# Binding a Mixed Surface on a GNAT Family N-Acetyltransferase

This site on a GNAT family N-acetyltransferase sets acidic side chains beside exposed hydrophobic ones, many of them on loops. A binder must cover the greasy patches while compensating nearby polar groups for the water they lose.

Target sequence: MEIIAVTERQDLFEKAAKAFWEQWGNESNYKFYKDCMIHSTTESVPSFYIAVDGDSIIGTYAILRNDLVSRQDLSPWLACLYVDPAYRGQAMGSKLMDHAIAEANKKGYDKLYLTTDHIGYYEKYGWSRLTECYDLFGNQTSVYEKKC

Starting minibinder, 94 residues: MEPILTREEFMKFAGGMSKKDFRYLKEKLERLKAEFEQMDVKDQAKAEKVREIFRKVEEILASAVGEKLTLEQLKEIRKLSKESNRLIYELENQ

Folding the sequences together gives this model.
Amino acid sequence: MEIIAVTERQDLFEKAAKAFWEQWGNESNYKFYKDCMIHSTTESVPSFYIAVDGDSIIGTYAILRNDLVSRQDLSPWLACLYVDPAYRGQAMGSKLMDHAIAEANKKGYDKLYLTTDHIGYYEKYGWSRLTECYDLFGNQTSVYEKKC
Amino acid sequence: MEPILTREEFMKFAGGMSKKDFRYLKEKLERLKAEFEQMDVKDQAKAEKVREIFRKVEEILASAVGEKLTLEQLKEIRKLSKESNRLIYELENQ
Repeated sequence: MEIIAVTERQDLFEKAAKAFWEQWGNESNYKFYKDCMIHSTTESVPSFYIAVDGDSIIGTYAILRNDLVSRQDLSPWLACLYVDPAYRGQAMGSKLMDHAIAEANKKGYDKLYLTTDHIGYYEKYGWSRLTECYDLFGNQTSVYEKKC
Repeated sequence: MEPILTREEFMKFAGGMSKKDFRYLKEKLERLKAEFEQMDVKDQAKAEKVREIFRKVEEILASAVGEKLTLEQLKEIRKLSKESNRLIYELENQ
């Protein structure tokens, strides 16, 4: 199993775009996900990562400048975190989060943020609840942070 | 316990809900209800509040037109989901 930036495996680009889109996309927005990834970088944000087992994509995450929430003053954000159900229970989520922290550190950030409605989950992986914020639809959600 | 509707799921469905998405949400709710009934809970009044939330979400799903939810329906489900997730967390930690 290997975690790589999509920009470093262009042969998997279409599979990666599909993988990101299948988890969070809908019939209207495939081009949005593809365009985000076309304009991604390895040296800064936005950046997109896949976990691979051979040519199979078994996990994803992204580091974004913004996560479309009211806290536009915070950056960067861990987003699009996904683990293939067949690989759950192998600490894959923890490995992806650790990799994201290391990547954010390489990019020069002191902290990484995420949003979630889930209570109690990210605390188990060393994240701390920072505050509440709002999304574009007016829903309240929680902001978590972790030192890089 | 997993929330009925995560933030990520809300964002996905708000942008356009497929019939597959609708069936997924219905199936998820049934799984979560079964999972909840297997919990060893002490506070029965709080447990009944969780069951009431499950019933409210079921009513919203039953009222759906064409196996699709409006944005208003999705926002209500997200609100109910957050409330149930808080209550379940409290029950798990009694």

Every structure and binding outcome described here comes from computation rather than experiment.

The binder meets the target mainly through helices 1 and 4. Each mutant is made from the incumbent, the best design so far, and compared with it. Substitutions carry forward only when a mutant becomes the incumbent.

## Helix 4 and the N-terminal loop

Q: With asparagine in place of Lys75 and glutamine in place of Lys82, both on binder helix 4, is the mutant a stronger or weaker binder than the starting design?

A: A stronger one, by prediction, and it becomes the incumbent. Lys75 lies against target Phe137 and hydrogen-bonds to its backbone, whereas Asn75 bonds to target Asn139. Gln82 keeps the lysine's contact with target Asp117 and its bond to the Gln140 backbone, adding a hydrogen bond to Asp117.

Elsewhere, binder Asn85 moves its hydrogen bond from the backbone of target Ile119 to that of Asp117 and rests against Ile119. Binder Arg7 loses its bond to the target's Asp67 backbone. This comparison cannot credit either substitution alone.

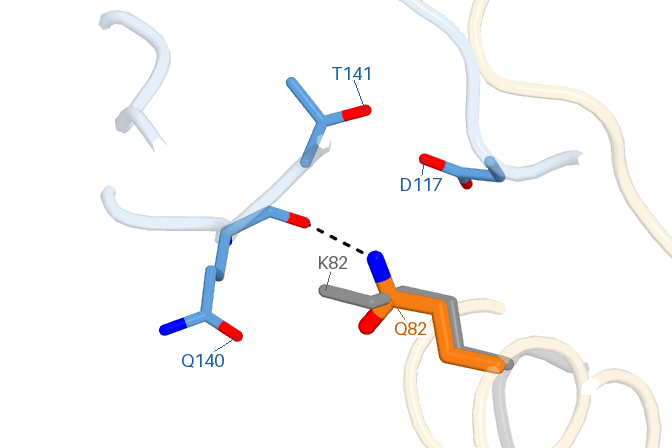
Glutamine in place of Lys82 near target Asp117, Gln140 and Thr141, with the old side chain gray, the new one orange and target residues blue. The close-ups each come from a single predicted structure, whose polar contacts are dashed; the discussion ignores those that don't recur across predictions.

Q: Suppose you are considering proline in place of Leu71, on binder helix 4. Does this mutant bind better or worse than the incumbent?

A: Worse; predicted binding drops. Leu71 nestles against target Phe137, while proline makes no lasting contact, although binder Arg7 regains its bond to the target's Asp67 backbone. Lost hydrophobic cover is a plausible cause, as is proline's tendency to disturb a helix.

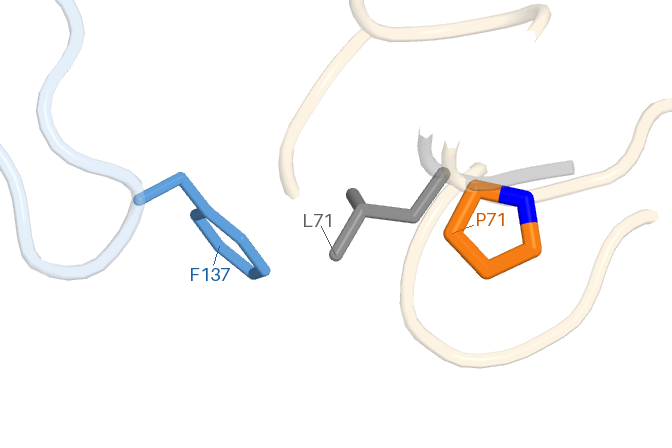
Proline in place of Leu71, beside target Phe137.

Q: Does leucine in place of Pro3, in the binder's N-terminal loop, make it bind more tightly or more loosely?

A: More tightly in the model, so Leu3 joins the incumbent. Proline touches only target His118, while leucine also reaches Asp117, probably covering this loop more fully. Binder Asn85 returns its hydrogen bond from the Asp117 backbone to that of target Ile119, and binder Arg86 takes over its packing against Ile119.

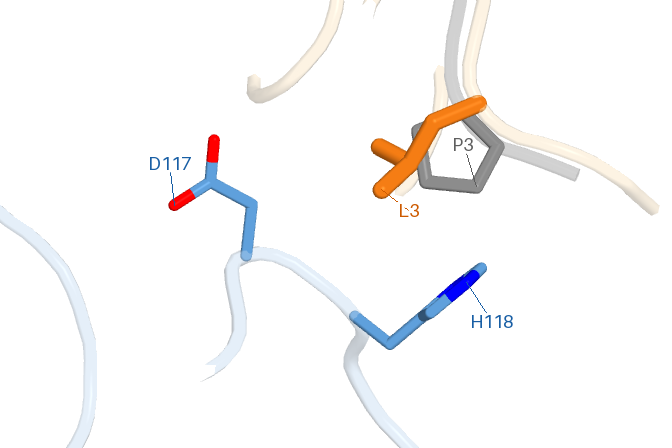
Leucine in place of Pro3, with target Asp117 and His118.

## Around the target's Trp24 and aspartates

Q: Which describes the mutant with lysine in place of Glu8, on binder helix 1, and histidine in place of Asn75: stronger or weaker?

A: Weaker, as predicted against the incumbent. The contacts do not explain it: Lys8 still leans on target Trp24, His75 keeps the bond to target Asn139 while adding contact with Phe137, and the backbone of binder Met1 gains a bond to target His118. Either substitution could be responsible.

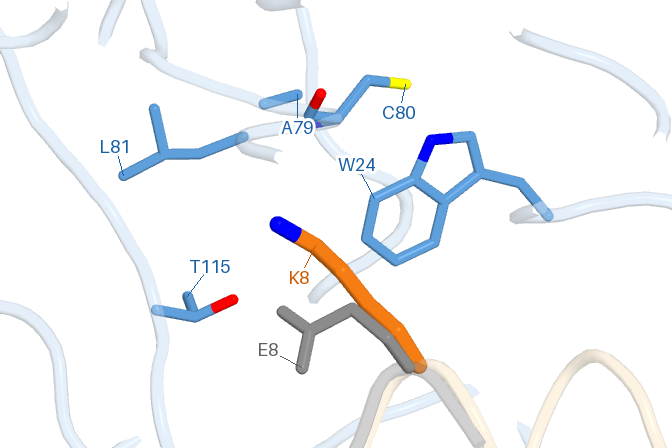
Lysine in place of Glu8, with target residues including Trp24 and Thr115.

Q: Before ordering alanine in place of Arg78, on binder helix 4, should you expect better or worse binding?

A: Far worse; predicted binding falls sharply. Arg78 forms salt bridges with target Asp117 and Asp135 and lies against Asn139. With alanine, the binder cannot be placed reliably on the target. A methyl group has neither arginine's reach nor its charge, which suggests that these bridges anchor the interface.

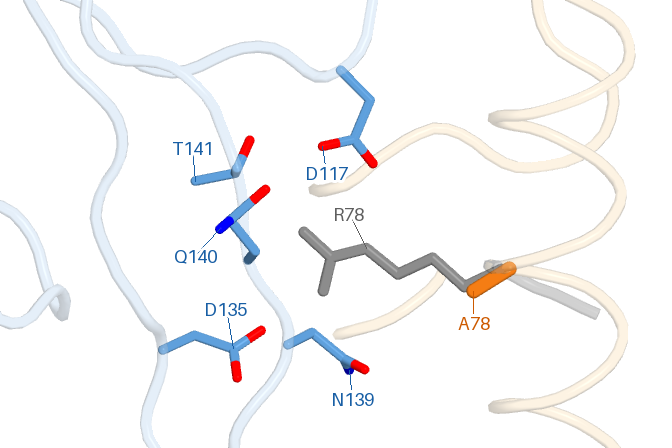
Alanine in place of Arg78, with target residues including Asp117, Asp135 and Asn139.

Q: With aspartate in place of Arg7, on helix 1, and leucine in place of Gln82, does the binder hold more tightly or more loosely?

A: Far more loosely, by prediction, and its position on the target becomes uncertain. In the incumbent, Arg7 forms a salt bridge with target Asp67, hydrogen-bonds to Thr115 and touches Thr141. Aspartate would bring negative charge to an acidic surface, while leucine cannot make Gln82's hydrogen bonds. Either or both may cause the loss.

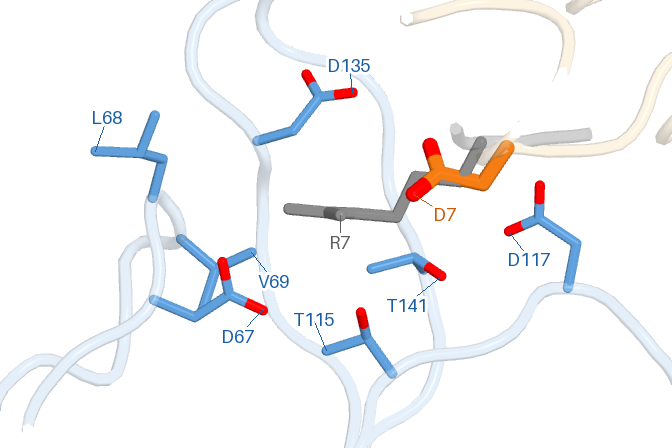
Aspartate in place of Arg7, with target residues including Asp67, Thr115 and Thr141.

Q: Is a binder with histidine in place of both Gly15, on helix 1, and Gln82 stronger or weaker than the incumbent?

A: Much weaker in the model. Gly15 only grazes target Asn26, and His15 merely brushes Asn26 and Phe137. His82 stays against target Asp117 but loses the hydrogen bonds to it and to the Gln140 backbone. Those losses may matter, though added bulk at position 15 cannot be excluded.

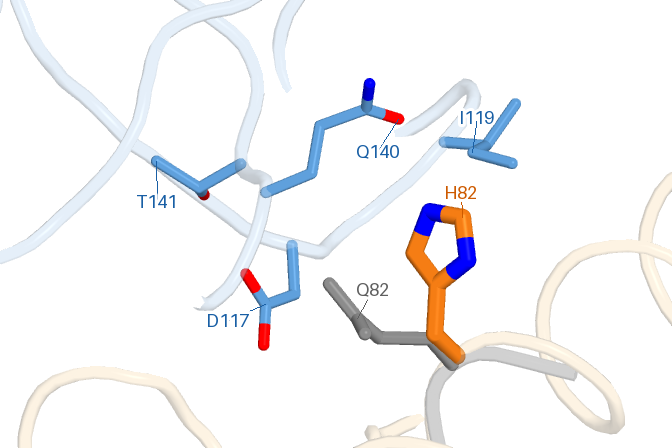
Histidine in place of Gln82, with target Asp117, Ile119, Gln140 and Thr141.

## The target's Ile119 loop and its surroundings

Q: You are weighing glutamate in place of Lys19, on binder helix 2, together with histidine in place of Asn85, on helix 4. Is binding better or worse?

A: Better; predicted binding improves, and both substitutions enter the incumbent. His85 preserves asparagine's hydrogen bond to the target's Ile119 backbone and also settles against His118 and Ile119. Neither residue at position 19 holds a contact with the target. That makes His85 the likelier contributor, although the charge reversal could act at a distance.

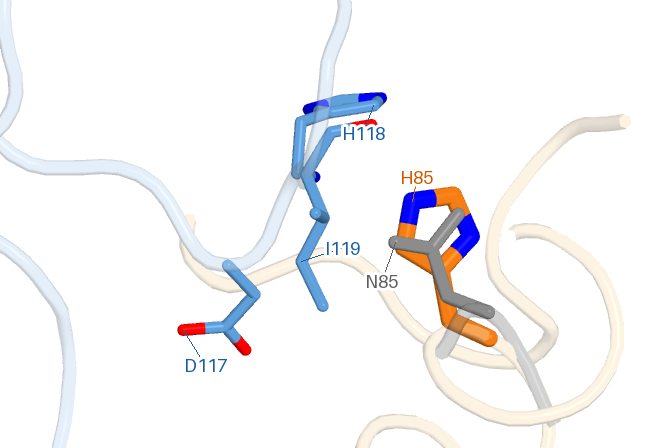
Histidine in place of Asn85, with target Asp117, His118 and Ile119.

Q: Do asparagine in place of Glu8 and glutamine in place of Asn75 tighten or loosen the binder's hold?

A: Neither; it is predicted to bind about as well, and the incumbent stays. Asn8 maintains contact with target Trp24, while Gln75 exchanges the bond to target Asn139 for one to the Phe137 backbone. Both positions seem to allow some variety, unless opposing effects cancel.

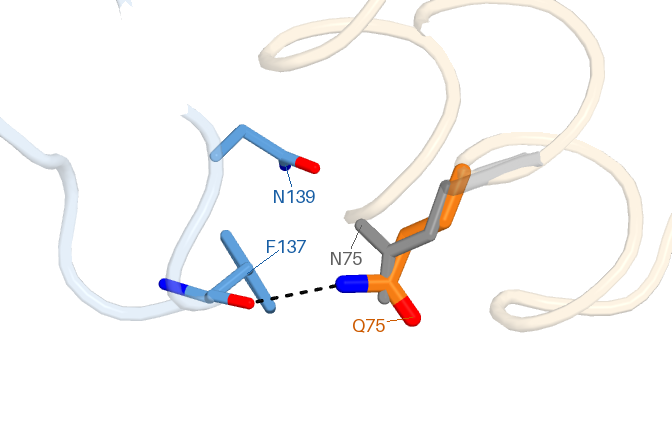
Glutamine in place of Asn75, with target Phe137 and Asn139.

Q: Does lysine in place of Gln82, restoring the binder's starting residue, give a stronger binder or a weaker one?

A: Neither; modelled binding is about equivalent, so Gln82 remains. Lysine gives up the hydrogen bond to target Asp117 but still rests against it and bonds to the Gln140 backbone. The Asp117 bond therefore looks dispensable. This hints that Asn75 mattered more in the first mutant, though the binder has since changed.

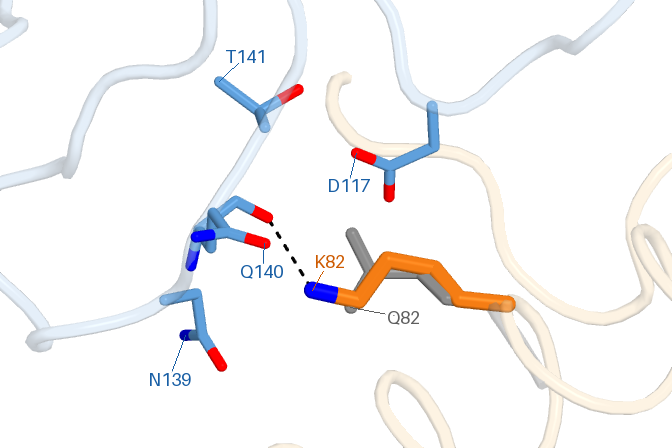
Lysine in place of Gln82, with target Asp117, Asn139, Gln140 and Thr141.

Q: If you order the binder with leucine in place of His85, should you expect better or worse binding?

A: Worse; computed binding drops. Leucine still fits against target His118 and Ile119, but its side chain cannot hydrogen-bond to the Ile119 backbone. Binder Ala14 also loses touch with target Phe137. Packing alone appears to serve position 85 less well.

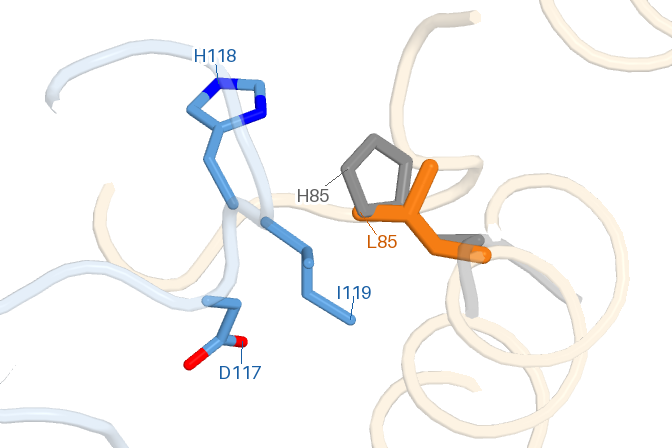
Leucine in place of His85, with target Asp117, His118 and Ile119.

Q: With glutamine in place of Glu2, in its N-terminal loop, and phenylalanine in place of His85, does the binder hold more tightly or more loosely?

A: Much more loosely, according to the prediction. Position 2 has no persistent target contact either way. Phe85, like leucine, covers target His118 and Ile119 without the backbone bond, and binder Arg7 slips off target Thr141. The missing bond plausibly contributes, but the larger loss could reflect either the bigger ring or Gln2.

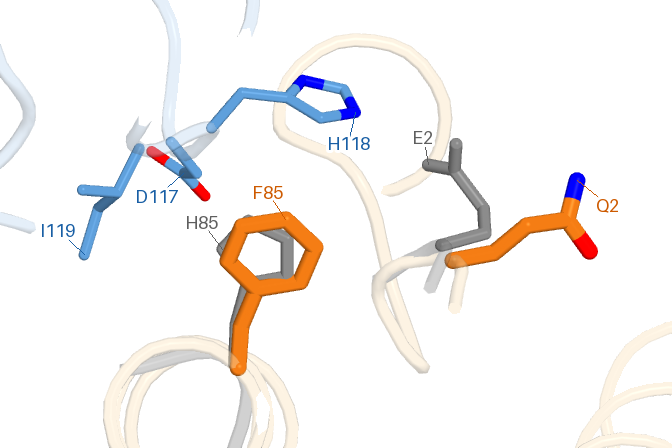
Phenylalanine in place of His85 and glutamine in place of Glu2, with target Asp117, His118 and Ile119.

## The polar faces of helices 1 and 4

Q: With glutamate in place of Asn75 and serine in place of Arg78, is the binder stronger or weaker?

A: Far weaker, by prediction. Ser78 hardly reaches target Asn139 and loses the salt bridges to Asp117 and Asp135. Glu75 only skims target Phe137 and Asn139, without asparagine's hydrogen bond, and binder Arg7 loses its packing against target Thr115. The alanine mutant suggests that removing Arg78 could suffice, although the added acid may also hurt.

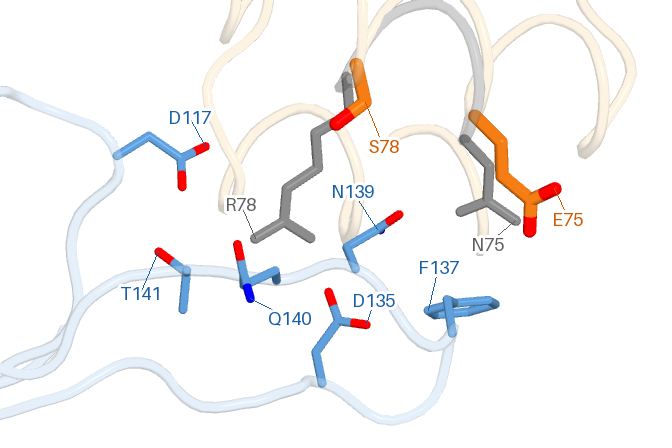
Serine in place of Arg78 and glutamate in place of Asn75, with target residues including Asp117, Asp135, Phe137 and Asn139.

Q: Consider ordering the binder with glutamine in place of Glu8. Does it bind better or worse?

A: Neither; predicted binding is about the same, and Glu8 stays. Glutamine rests on target Trp24 as glutamate does, so the negative charge seems unnecessary. Binder Arg7 gains a bond to the target's Asp67 backbone and a salt bridge to Asp135, without evident benefit.

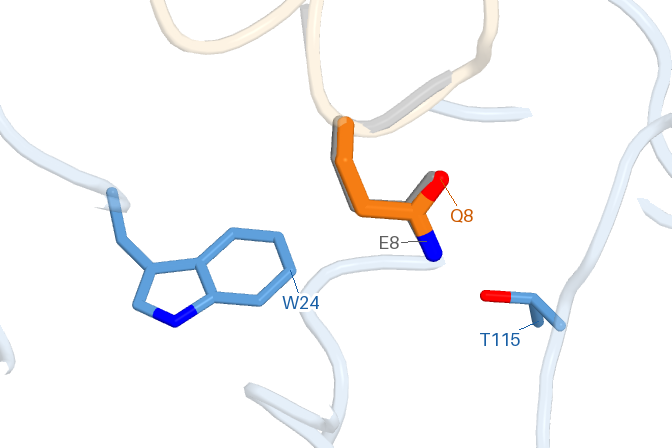
Glutamine in place of Glu8, with target Trp24 and Thr115.

Q: Does glutamate in place of Lys49, on binder helix 3, combined with lysine in place of Gln82, give tighter or looser binding?

A: Neither; the mutant is expected to bind about as well, leaving the incumbent unchanged. Neither residue at position 49 engages the target steadily. Lys82 again keeps its contact with target Asp117 and its Gln140 backbone bond while losing the Asp117 hydrogen bond. Binder Arg7 picks up the bond to the target's Asp67 backbone.

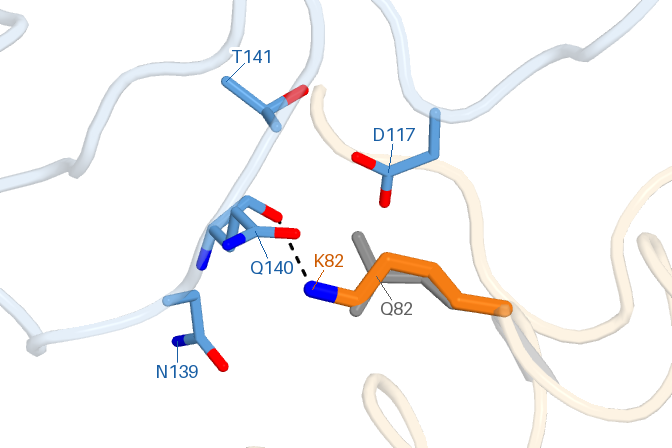
Lysine in place of Gln82, beside target Asp117, Asn139, Gln140 and Thr141.

## The whole interface

The best design carries Leu3, Glu19, Asn75, Gln82 and His85. It is predicted to bind far better than the starting design, and its interface is modelled with confidence.

Final sequence: MELILTREEFMKFAGGMSEKDFRYLKEKLERLKAEFEQMDVKDQAKAEKVREIFRKVEEILASAVGEKLTLEQLNEIRKLSQESHRLIYELENQ

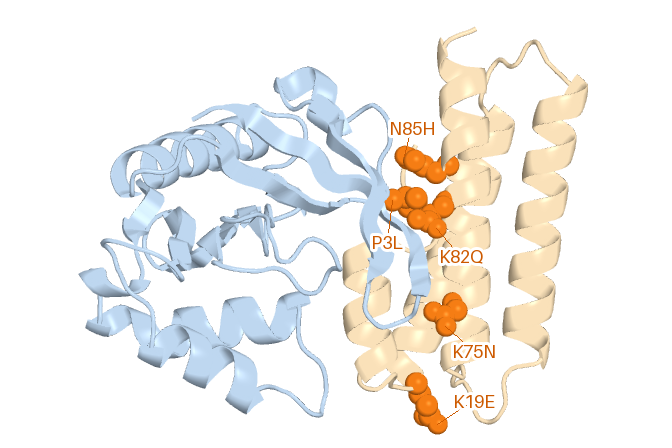
The final complex, with the target pale blue, the binder pale orange and side chains that differ from the start as orange spheres.

The predictions favor long, positive side chains facing the target's aspartates. The clearest case is binder Arg78, which bridges Asp117 and Asp135. Binder Arg7 probably serves target Asp67 similarly, though it is never changed alone. They also favor hydrophobic cover, with binder Leu3 against target Asp117 and His118, and binder Leu71 on target Phe137 alongside the binder's untested Phe10, Met11 and Ala14.

At the target's exposed backbone, the favored side chains both pack and hydrogen-bond: histidine at binder position 85 for Ile119, and glutamine or lysine at 82 for Gln140. Position 75 appears to suit a neutral amide, while position 8 accepts glutamate or an amide against target Trp24.

The predictions argue against a short side chain at 78, proline at 71 and a purely hydrophobic residue at 85. Acids at 7 or 75, lysine at 8, leucine at 82 and histidine at 15, 75 or 82 also merit caution, although each appears only in a paired substitution.